Biochemist: The target is an SCP2 domain-containing protein from Basidiomycota: MSSQEHTNPLKVLLDQADELDFSDPETGESSANAILTPGFEISKLLQILDFALSNAGAETPHPMLEGLDITPREEMLKKTNGVFQFEVTNKEGKKESFYADMKKAGRIFKGKSPKKADVVLQVKDKDMVALALGQSSPQRMFLAGKLKVKGNLMLGLRMNDVLASEVAKLSKL

The starting design, our first baseline, is a 64-residue minibinder: MILKGGYSLKYLIRKLFVNLFGIIYDLFSFEKKGNAYYEKDEYSKDDDYYEFKPSEEAKEKAKQ

Folding the sequences together gives this model.
Amino acid sequence: MSSQEHTNPLKVLLDQADELDFSDPETGESSANAILTPGFEISKLLQILDFALSNAGAETPHPMLEGLDITPREEMLKKTNGVFQFEVTNKEGKKESFYADMKKAGRIFKGKSPKKADVVLQVKDKDMVALALGQSSPQRMFLAGKLKVKGNLMLGLRMNDVLASEVAKLSKL
Amino acid sequence: MILKGGYSLKYLIRKLFVNLFGIIYDLFSFEKKGNAYYEKDEYSKDDDYYEFKPSEEAKEKAKQ
Repeated sequence: MSSQEHTNPLKVLLDQADELDFSDPETGESSANAILTPGFEISKLLQILDFALSNAGAETPHPMLEGLDITPREEMLKKTNGVFQFEVTNKEGKKESFYADMKKAGRIFKGKSPKKADVVLQVKDKDMVALALGQSSPQRMFLAGKLKVKGNLMLGLRMNDVLASEVAKLSKL
Repeated sequence: MILKGGYSLKYLIRKLFVNLFGIIYDLFSFEKKGNAYYEKDEYSKDDDYYEFKPSEEAKEKAKQ
């Protein structure tokens, strides 16, 4: 199978990320947070995910997200109830942080969380992209020392219900 | 919206959500199975702040 062309679906999304227009067609304003950061490929994927989170449960979602059935933001907040910070180092040795506030905002932001994050992941940009693309497992990276995890680790069980719901929706596509 | 290559944007966003948030869940599941332990973060002044480390048994299995 190594000679077979296998296009990773999320690689396609990453390659076309700059062609997506997050602007509200009526107002011209973007609902996405300003997450894009030159030199950090992971920021492209986080930007897209924040855009989707900003539209979760919206009565009038952005046209690109029409028909997307992601768990409503209020339900996600109750089930996850945590702040997750990613501390990323790029190939040039530059560092940037991003955090997902799944306790109050239900959004992703650039920078360090203003409140103490419940979990901090320290990882290189390319490794985080590989994880996001499904090209590597978190357990293998953790065992290899490529993924460092700090903080209060009692929050992971709540993610199970959210993930199970989203996985089930994938089978219907 | 269909991207170049025929992939649905909706499918891709959902898959991205699952992969990224799955990182946290998978690590907690790994710790729950006894494959990791907590070590006090030497540089943190917060008593509740620990670094998550793989157990010696898990490291040996990964070498096989």

Where do they meet?

Structural biologist: The binder's long first helix lies against a largely hydrophobic site that includes target L45, L49, F84, P138 and F142. Its second strand forms backbone hydrogen bonds with target V149 and G151. All structures and binding outcomes here are computed, not measured.

Biochemist: What do R14->L, L20->F and K32->A, all in the first helix, do together?

Structural biologist: The candidate scores about level with the baseline, which stays. Binder F20 trades leucine's contact with target A132 for L46, L49, F86 and M128, while L14 gives up a salt bridge to target E166. Position 32 has no stable partner either way. Gains and losses may cancel.

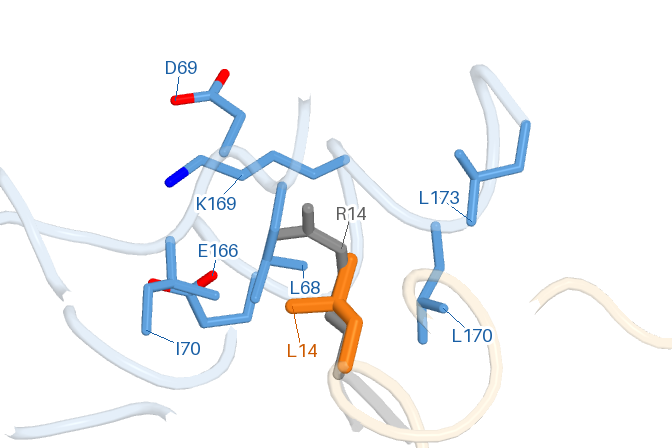
Binder R14->L, with the old side chain gray, the new one orange, and target residues including E166, K169 and L170 blue. Only one of the repeated predictions is pictured each time, with dashes for its possible hydrogen bonds; a bond that most other predictions lack is treated as absent in the text.

Biochemist: And K53->I in the second strand, with K59->R in the second helix?

Structural biologist: Predicted affinity is essentially unchanged. Before and after, binder position 53 only grazes target F142, and position 59 target L143, so there is probably little to gain or lose.

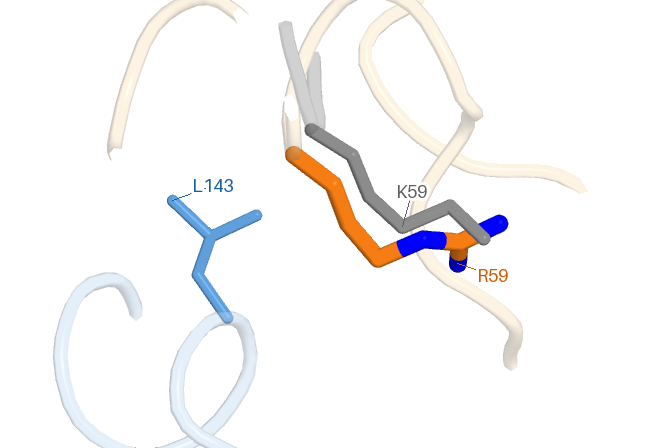
Binder K59->R beside target L143.

Biochemist: How about F17->W in the first helix and P54->I in the second strand?

Structural biologist: That is a poorer predicted binder. Tryptophan keeps target L49, M76 and E166 but loses I70 and V162, so the bigger ring may fit less well. Isoleucine retains proline's contacts with target F142 and L143, though it lacks proline's backbone restraint. Either could be responsible.

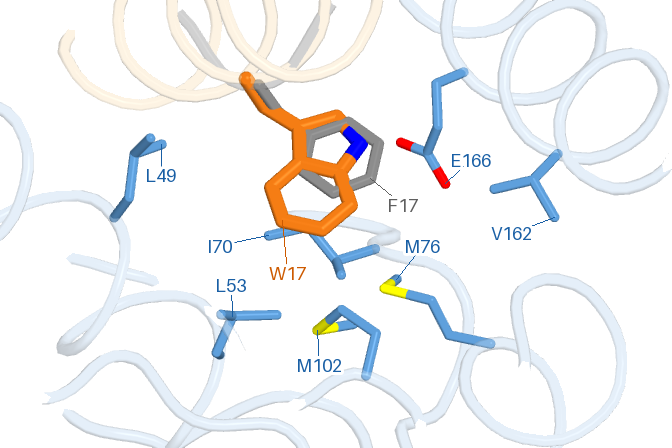
Binder F17->W among target L49, I70, M76 and V162.

Biochemist: What comes of I23->L in the first helix and A62->L in the second?

Structural biologist: They score about the same as the baseline. Binder L23 meets target L131 and P138 just as isoleucine does. Binder L62 adds target R140 to its L143 contact, while binder D26 loses a backbone hydrogen bond to target Q139.

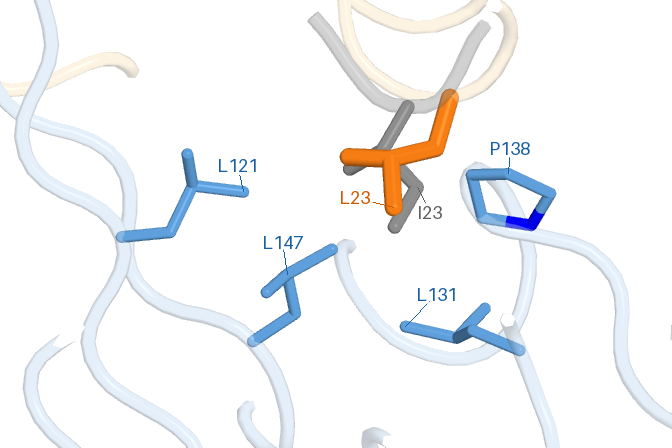
Binder I23->L near target L131 and P138.

Biochemist: Suppose arginine moves along the helix, through R14->A and V18->R?

Structural biologist: No real change in affinity is expected, so the starting design remains the baseline. Both positions lose target E166, salt bridge included, leaving binder A14 against target L170 and binder R18 against target V167. That bridge appears dispensable in this combination.

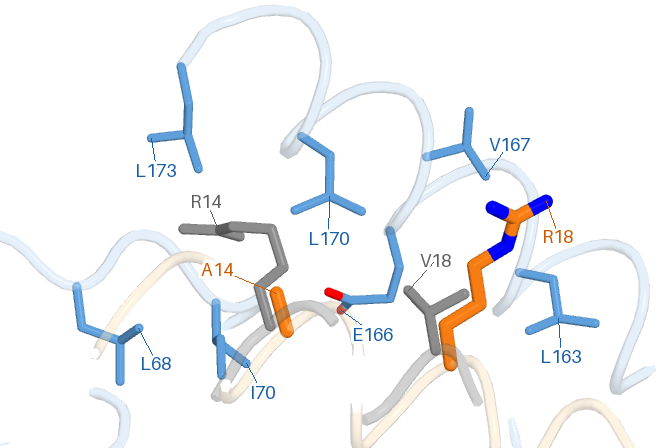
Binder R14->A and V18->R with target E166, V167 and L170.

Biochemist: And V18->R with E31->F, further along that helix?

Structural biologist: This candidate scores far above the baseline and replaces it. Binder E31 has no lasting contact, whereas F31 rests against target F142 and V149, nonpolar partners suited to an aromatic ring. Position 18 shifts from target E166 and V167 to L170, and binder Y25 and S29 gain hydrogen bonds to target N160. Since the previous candidate also carries R18, I suspect F31 matters more, but neither substitution is tested alone.

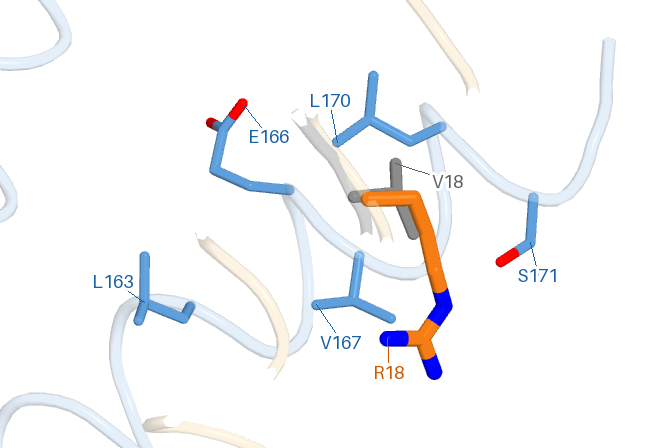
Binder V18->R near target E166, V167 and L170.

Biochemist: With R18 and F31 carried forward, what about F30->Y in the helix and D41->P in a loop?

Structural biologist: They are expected to reduce affinity. Tyrosine keeps target Q139, F142 and L143, and proline drops only a faint contact with target K150. Nearby, however, binder S44 and D48 lose hydrogen bonds to target K116 and L153, respectively. Proline may distort the loop, although the added hydroxyl could also cost something.

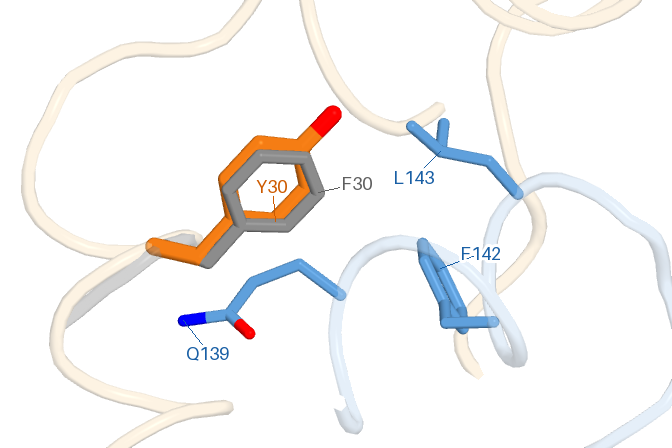
Binder F30->Y beside target Q139, F142 and L143.

Biochemist: What if D41->N accompanies F21->H, in the middle of the first helix?

Structural biologist: The pair scores below the baseline. Binder F21 contacts target L53, while the smaller, more polar histidine merely brushes target L170. Binder N41 has no stable partner, and Y25 loses its hold on target N160. Weaker hydrophobic packing is a plausible cause, but both candidates lacking D41 fall behind, so the loop may contribute.

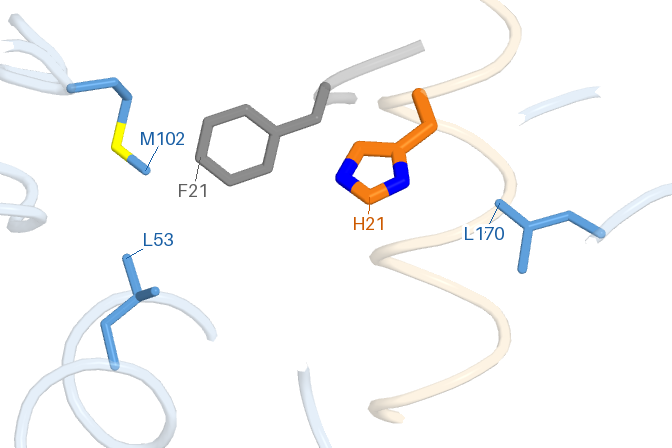
Binder F21->H with target L53, M102 and L170.

Biochemist: How do L3->E, in the N-terminal loop, and I23->M fare?

Structural biologist: Predicted binding is about the same, and neither is kept. Glutamate abandons leucine's contacts with target L13 and Q16. The long, flexible methionine keeps target L131 and P138 and also reaches F86 and L121, perhaps offsetting that loss.

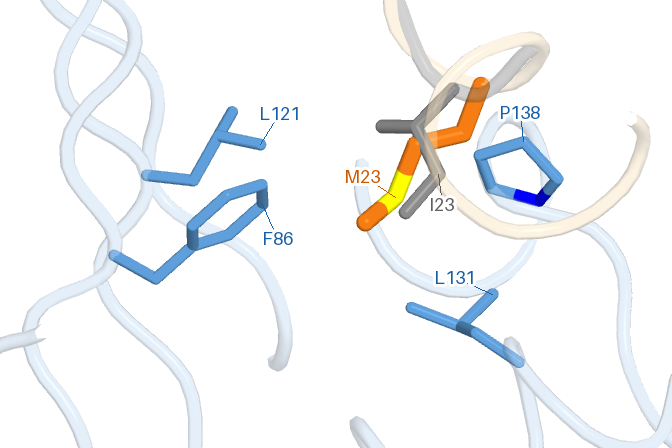
Binder I23->M among target F86, L121, L131 and P138.

Biochemist: What about Y25->F in the helix, D48->M in a loop, and K53->I?

Structural biologist: This is neither a better nor a poorer predicted binder. Binder F25 keeps target N160, L163, A164 and V167, suggesting the hydroxyl is unnecessary. Binder M48 loses aspartate's hydrogen bond to target M154 but preserves the backbone pairing with target L153. Position 53 stays peripheral.

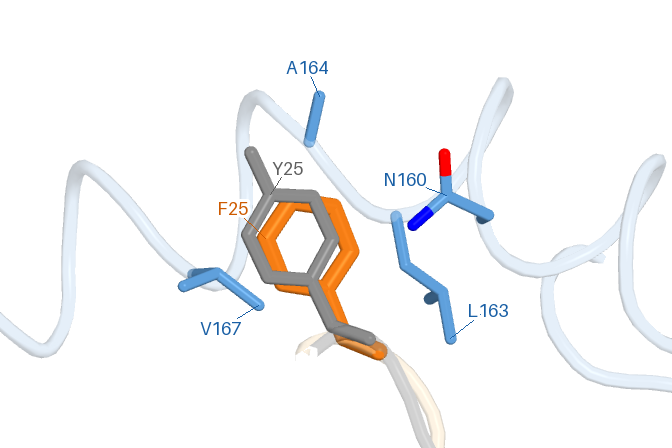
Binder Y25->F against target N160, L163, A164 and V167.

Biochemist: And R14->L and K32->A, this time with P54->N?

Structural biologist: Affinity is expected to fall. In this baseline, binder K32 touches target L157, hydrogen-bonds to N160 and forms a salt bridge with D161, all of which alanine forfeits. Position 14 moves from target L170 and L173 to L68 and R73. Binder N54 adds a hydrogen bond to the backbone of target L143. Losing lysine looks costly, but the effects cannot be separated.

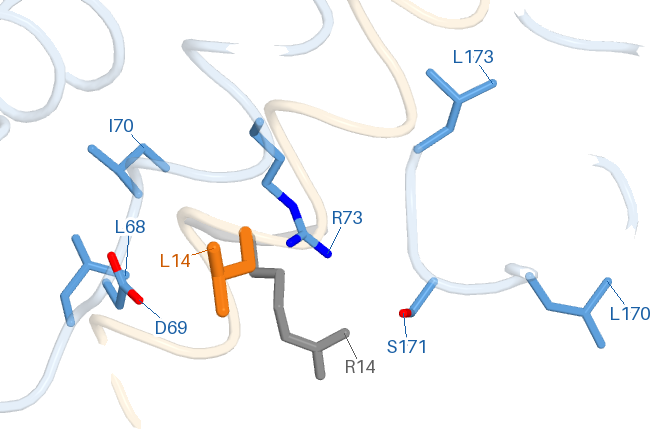
Binder R14->L with target L68, R73, L170 and L173.

Biochemist: What happens with Y7->F, in the N-terminal loop, and K53->L?

Structural biologist: The candidate roughly ties with the baseline and is not adopted. Binder F7 keeps target P9 and adds V12, so either ring seems to suit this nonpolar patch. Leucine at binder position 53 only skims target F142, as lysine does.

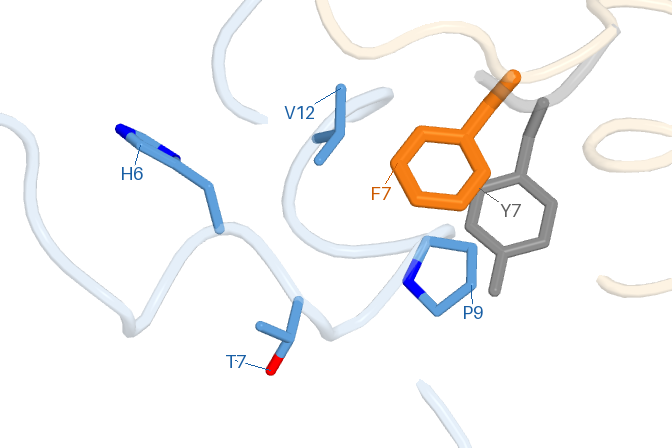
Binder Y7->F near target P9 and V12.

Biochemist: How about L20->F and K53->Y, with S44->D in the loop between the strands?

Structural biologist: That is a better predicted binder, and it becomes the baseline. Binder L20 contacts target L49 and A132, whereas F20 fits among target L46, L49, F86, A100 and I108, a hydrophobic cluster suited to a larger ring. Binder D44 turns serine's hydrogen bond with target K116 into a salt bridge, while Y53 hardly engages target F142. Packing and charge pairing may both help, though F20 brings no net gain in its earlier combination.

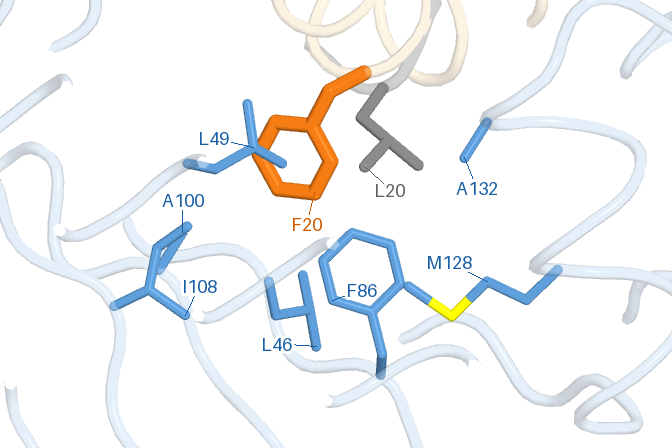
Binder L20->F among target L46, L49, F86, A100 and I108.

Biochemist: Building on those three, what do G22->K in the first helix and P54->N do?

Structural biologist: They score below the new baseline. Position 22 remains marginal, brushing target V167 instead of P138. Binder N54 adds hydrogen bonds to the backbone of target F142 and L143, but binder F20 exchanges target F86 and A100 for M128 and A132. The new bonds may not repay that shift or the loss of proline's rigidity.

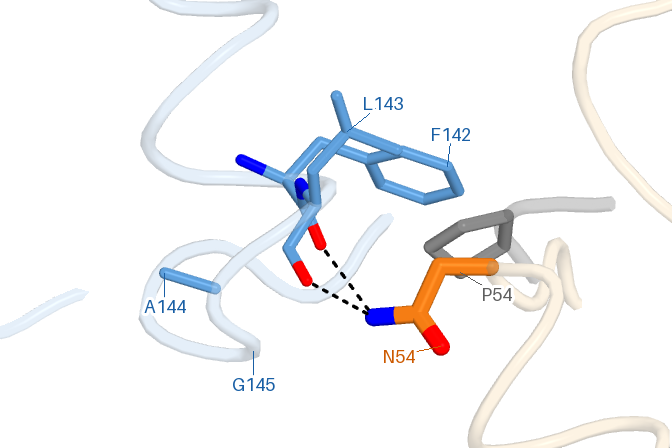
Binder P54->N beside target F142 and L143.

Biochemist: And R14->L and P54->N with S29->E, also in the first helix?

Structural biologist: Together they make a poorer predicted binder. Leucine cannot reproduce binder R14's hydrogen bonds to the backbone of target D69 and K169, and rests against target L68 instead. Glutamate loses serine's hydrogen bond to target N160. Binder N54 again bonds to the target backbone, apparently without compensating.

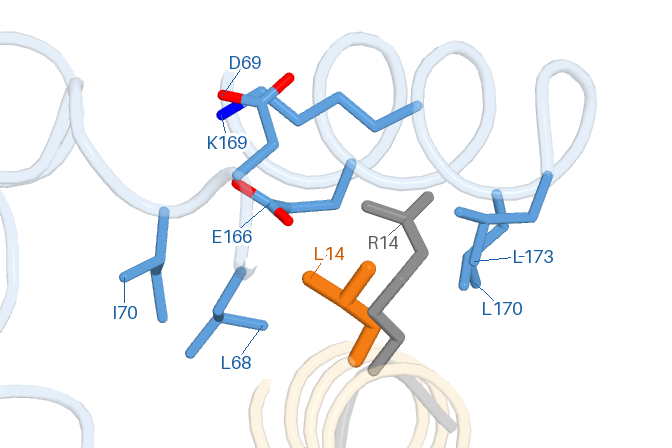
Binder R14->L near target L68, D69 and K169.

Biochemist: What about L12->V, L27->H and F17->Y, all along that helix?

Structural biologist: This set is expected to reduce affinity. Valine keeps target P9, L10 and L13, but tyrosine loses target A52, and histidine trades target P138 and L147 for V149. Both new rings bring polar groups into nonpolar surroundings, which may be the cost.

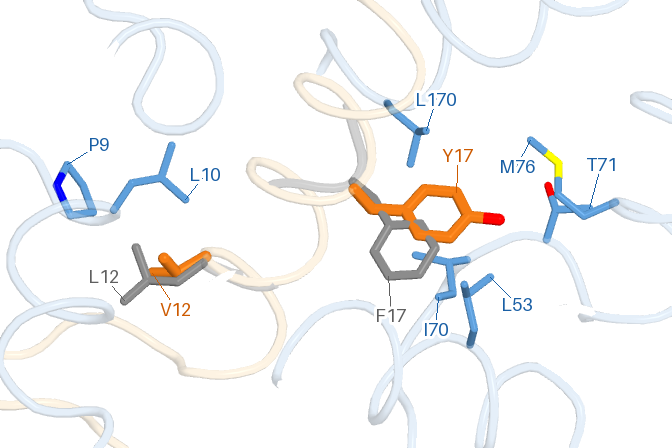
Binder F17->Y and L12->V with target P9, L10, L53 and I70.

Biochemist: How does F17->K do alongside S55->E, in the loop after the second strand?

Structural biologist: The candidate scores below the baseline. Binder F17 nestles among target L49, A52, L53, I70 and L170, of which lysine keeps only L49. Position 55 has no persistent contact in either form, so replacing a well-packed ring with a charged chain is the likelier cause.

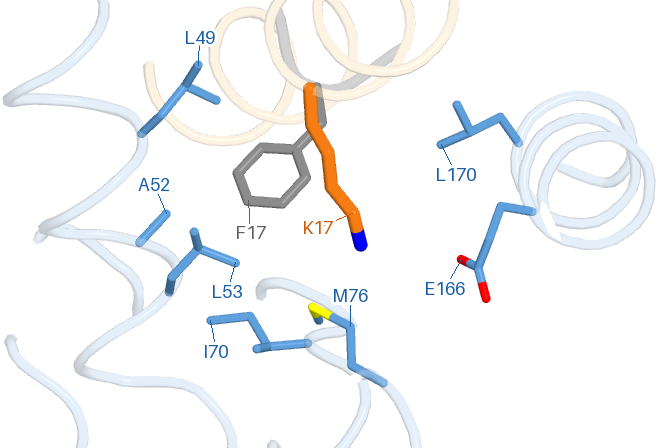
Binder F17->K among target L49, A52, L53, I70 and L170.

Biochemist: And R14->L with just P54->N?

Structural biologist: Predicted binding is poorer. Binder L14 finds target L68, I70 and L170 but sacrifices arginine's hydrogen bonds to the target backbone, and binder R18 loses its bond to target S171. Binder N54 keeps target F142 and L143 and bonds to their backbone, so its own contacts do not explain the decline. Proline's shape may matter, as may arginine's bonds.

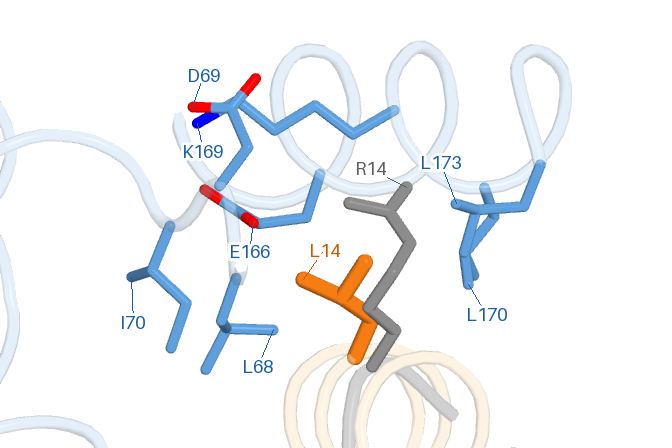
Binder R14->L with target L68, D69, I70, K169 and L170.

Biochemist: Which design comes out best overall?

Structural biologist: The one carrying V18->R, L20->F, E31->F, S44->D and K53->Y. It is a far better predicted binder than the start, with a confidently modelled interface: MILKGGYSLKYLIRKLFRNFFGIIYDLFSFFKKGNAYYEKDEYDKDDDYYEFYPSEEAKEKAKQ

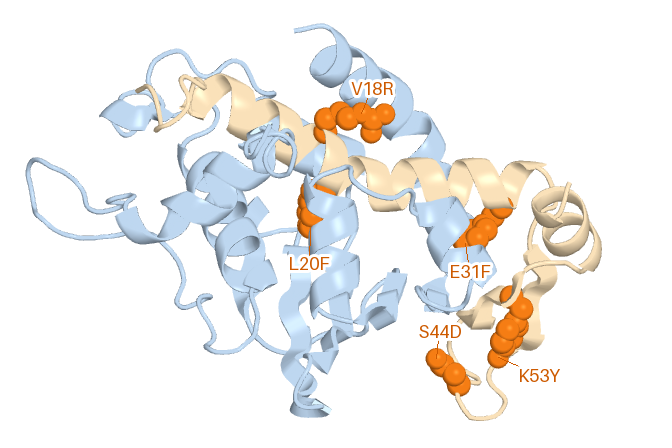
The whole final complex, with the target pale blue, the binder pale orange and side chains that differ from the start as orange spheres.

Biochemist: So what does this target want from a binder?

Structural biologist: The predictions favor a long helix rich in nonpolar side chains: phenylalanine at binder positions 17, 20 and 21 for the hydrophobic region around target L49, F84 and F86, and binder L27, F30 and F31 around target F142. The second strand pairs with the backbone of target V149 and G151. Polar partners complete the preferred interface, with binder R14 bonding to the target backbone, R18 to target S171, S29 and K32 to target N160, and D44 to target K116. Because the substitutions come in groups, these individual roles are inferences.

Binder position 53 accepts varied side chains, 23 tolerates leucine or methionine, and 7 and 25 seem not to need a hydroxyl. The predictions argue against polar or charged groups at binder positions 17, 21 and 27, and against a bulkier ring at 17. They also favor keeping binder D41 and P54, since every candidate replacing either scores below its baseline, even when it gains hydrogen bonds.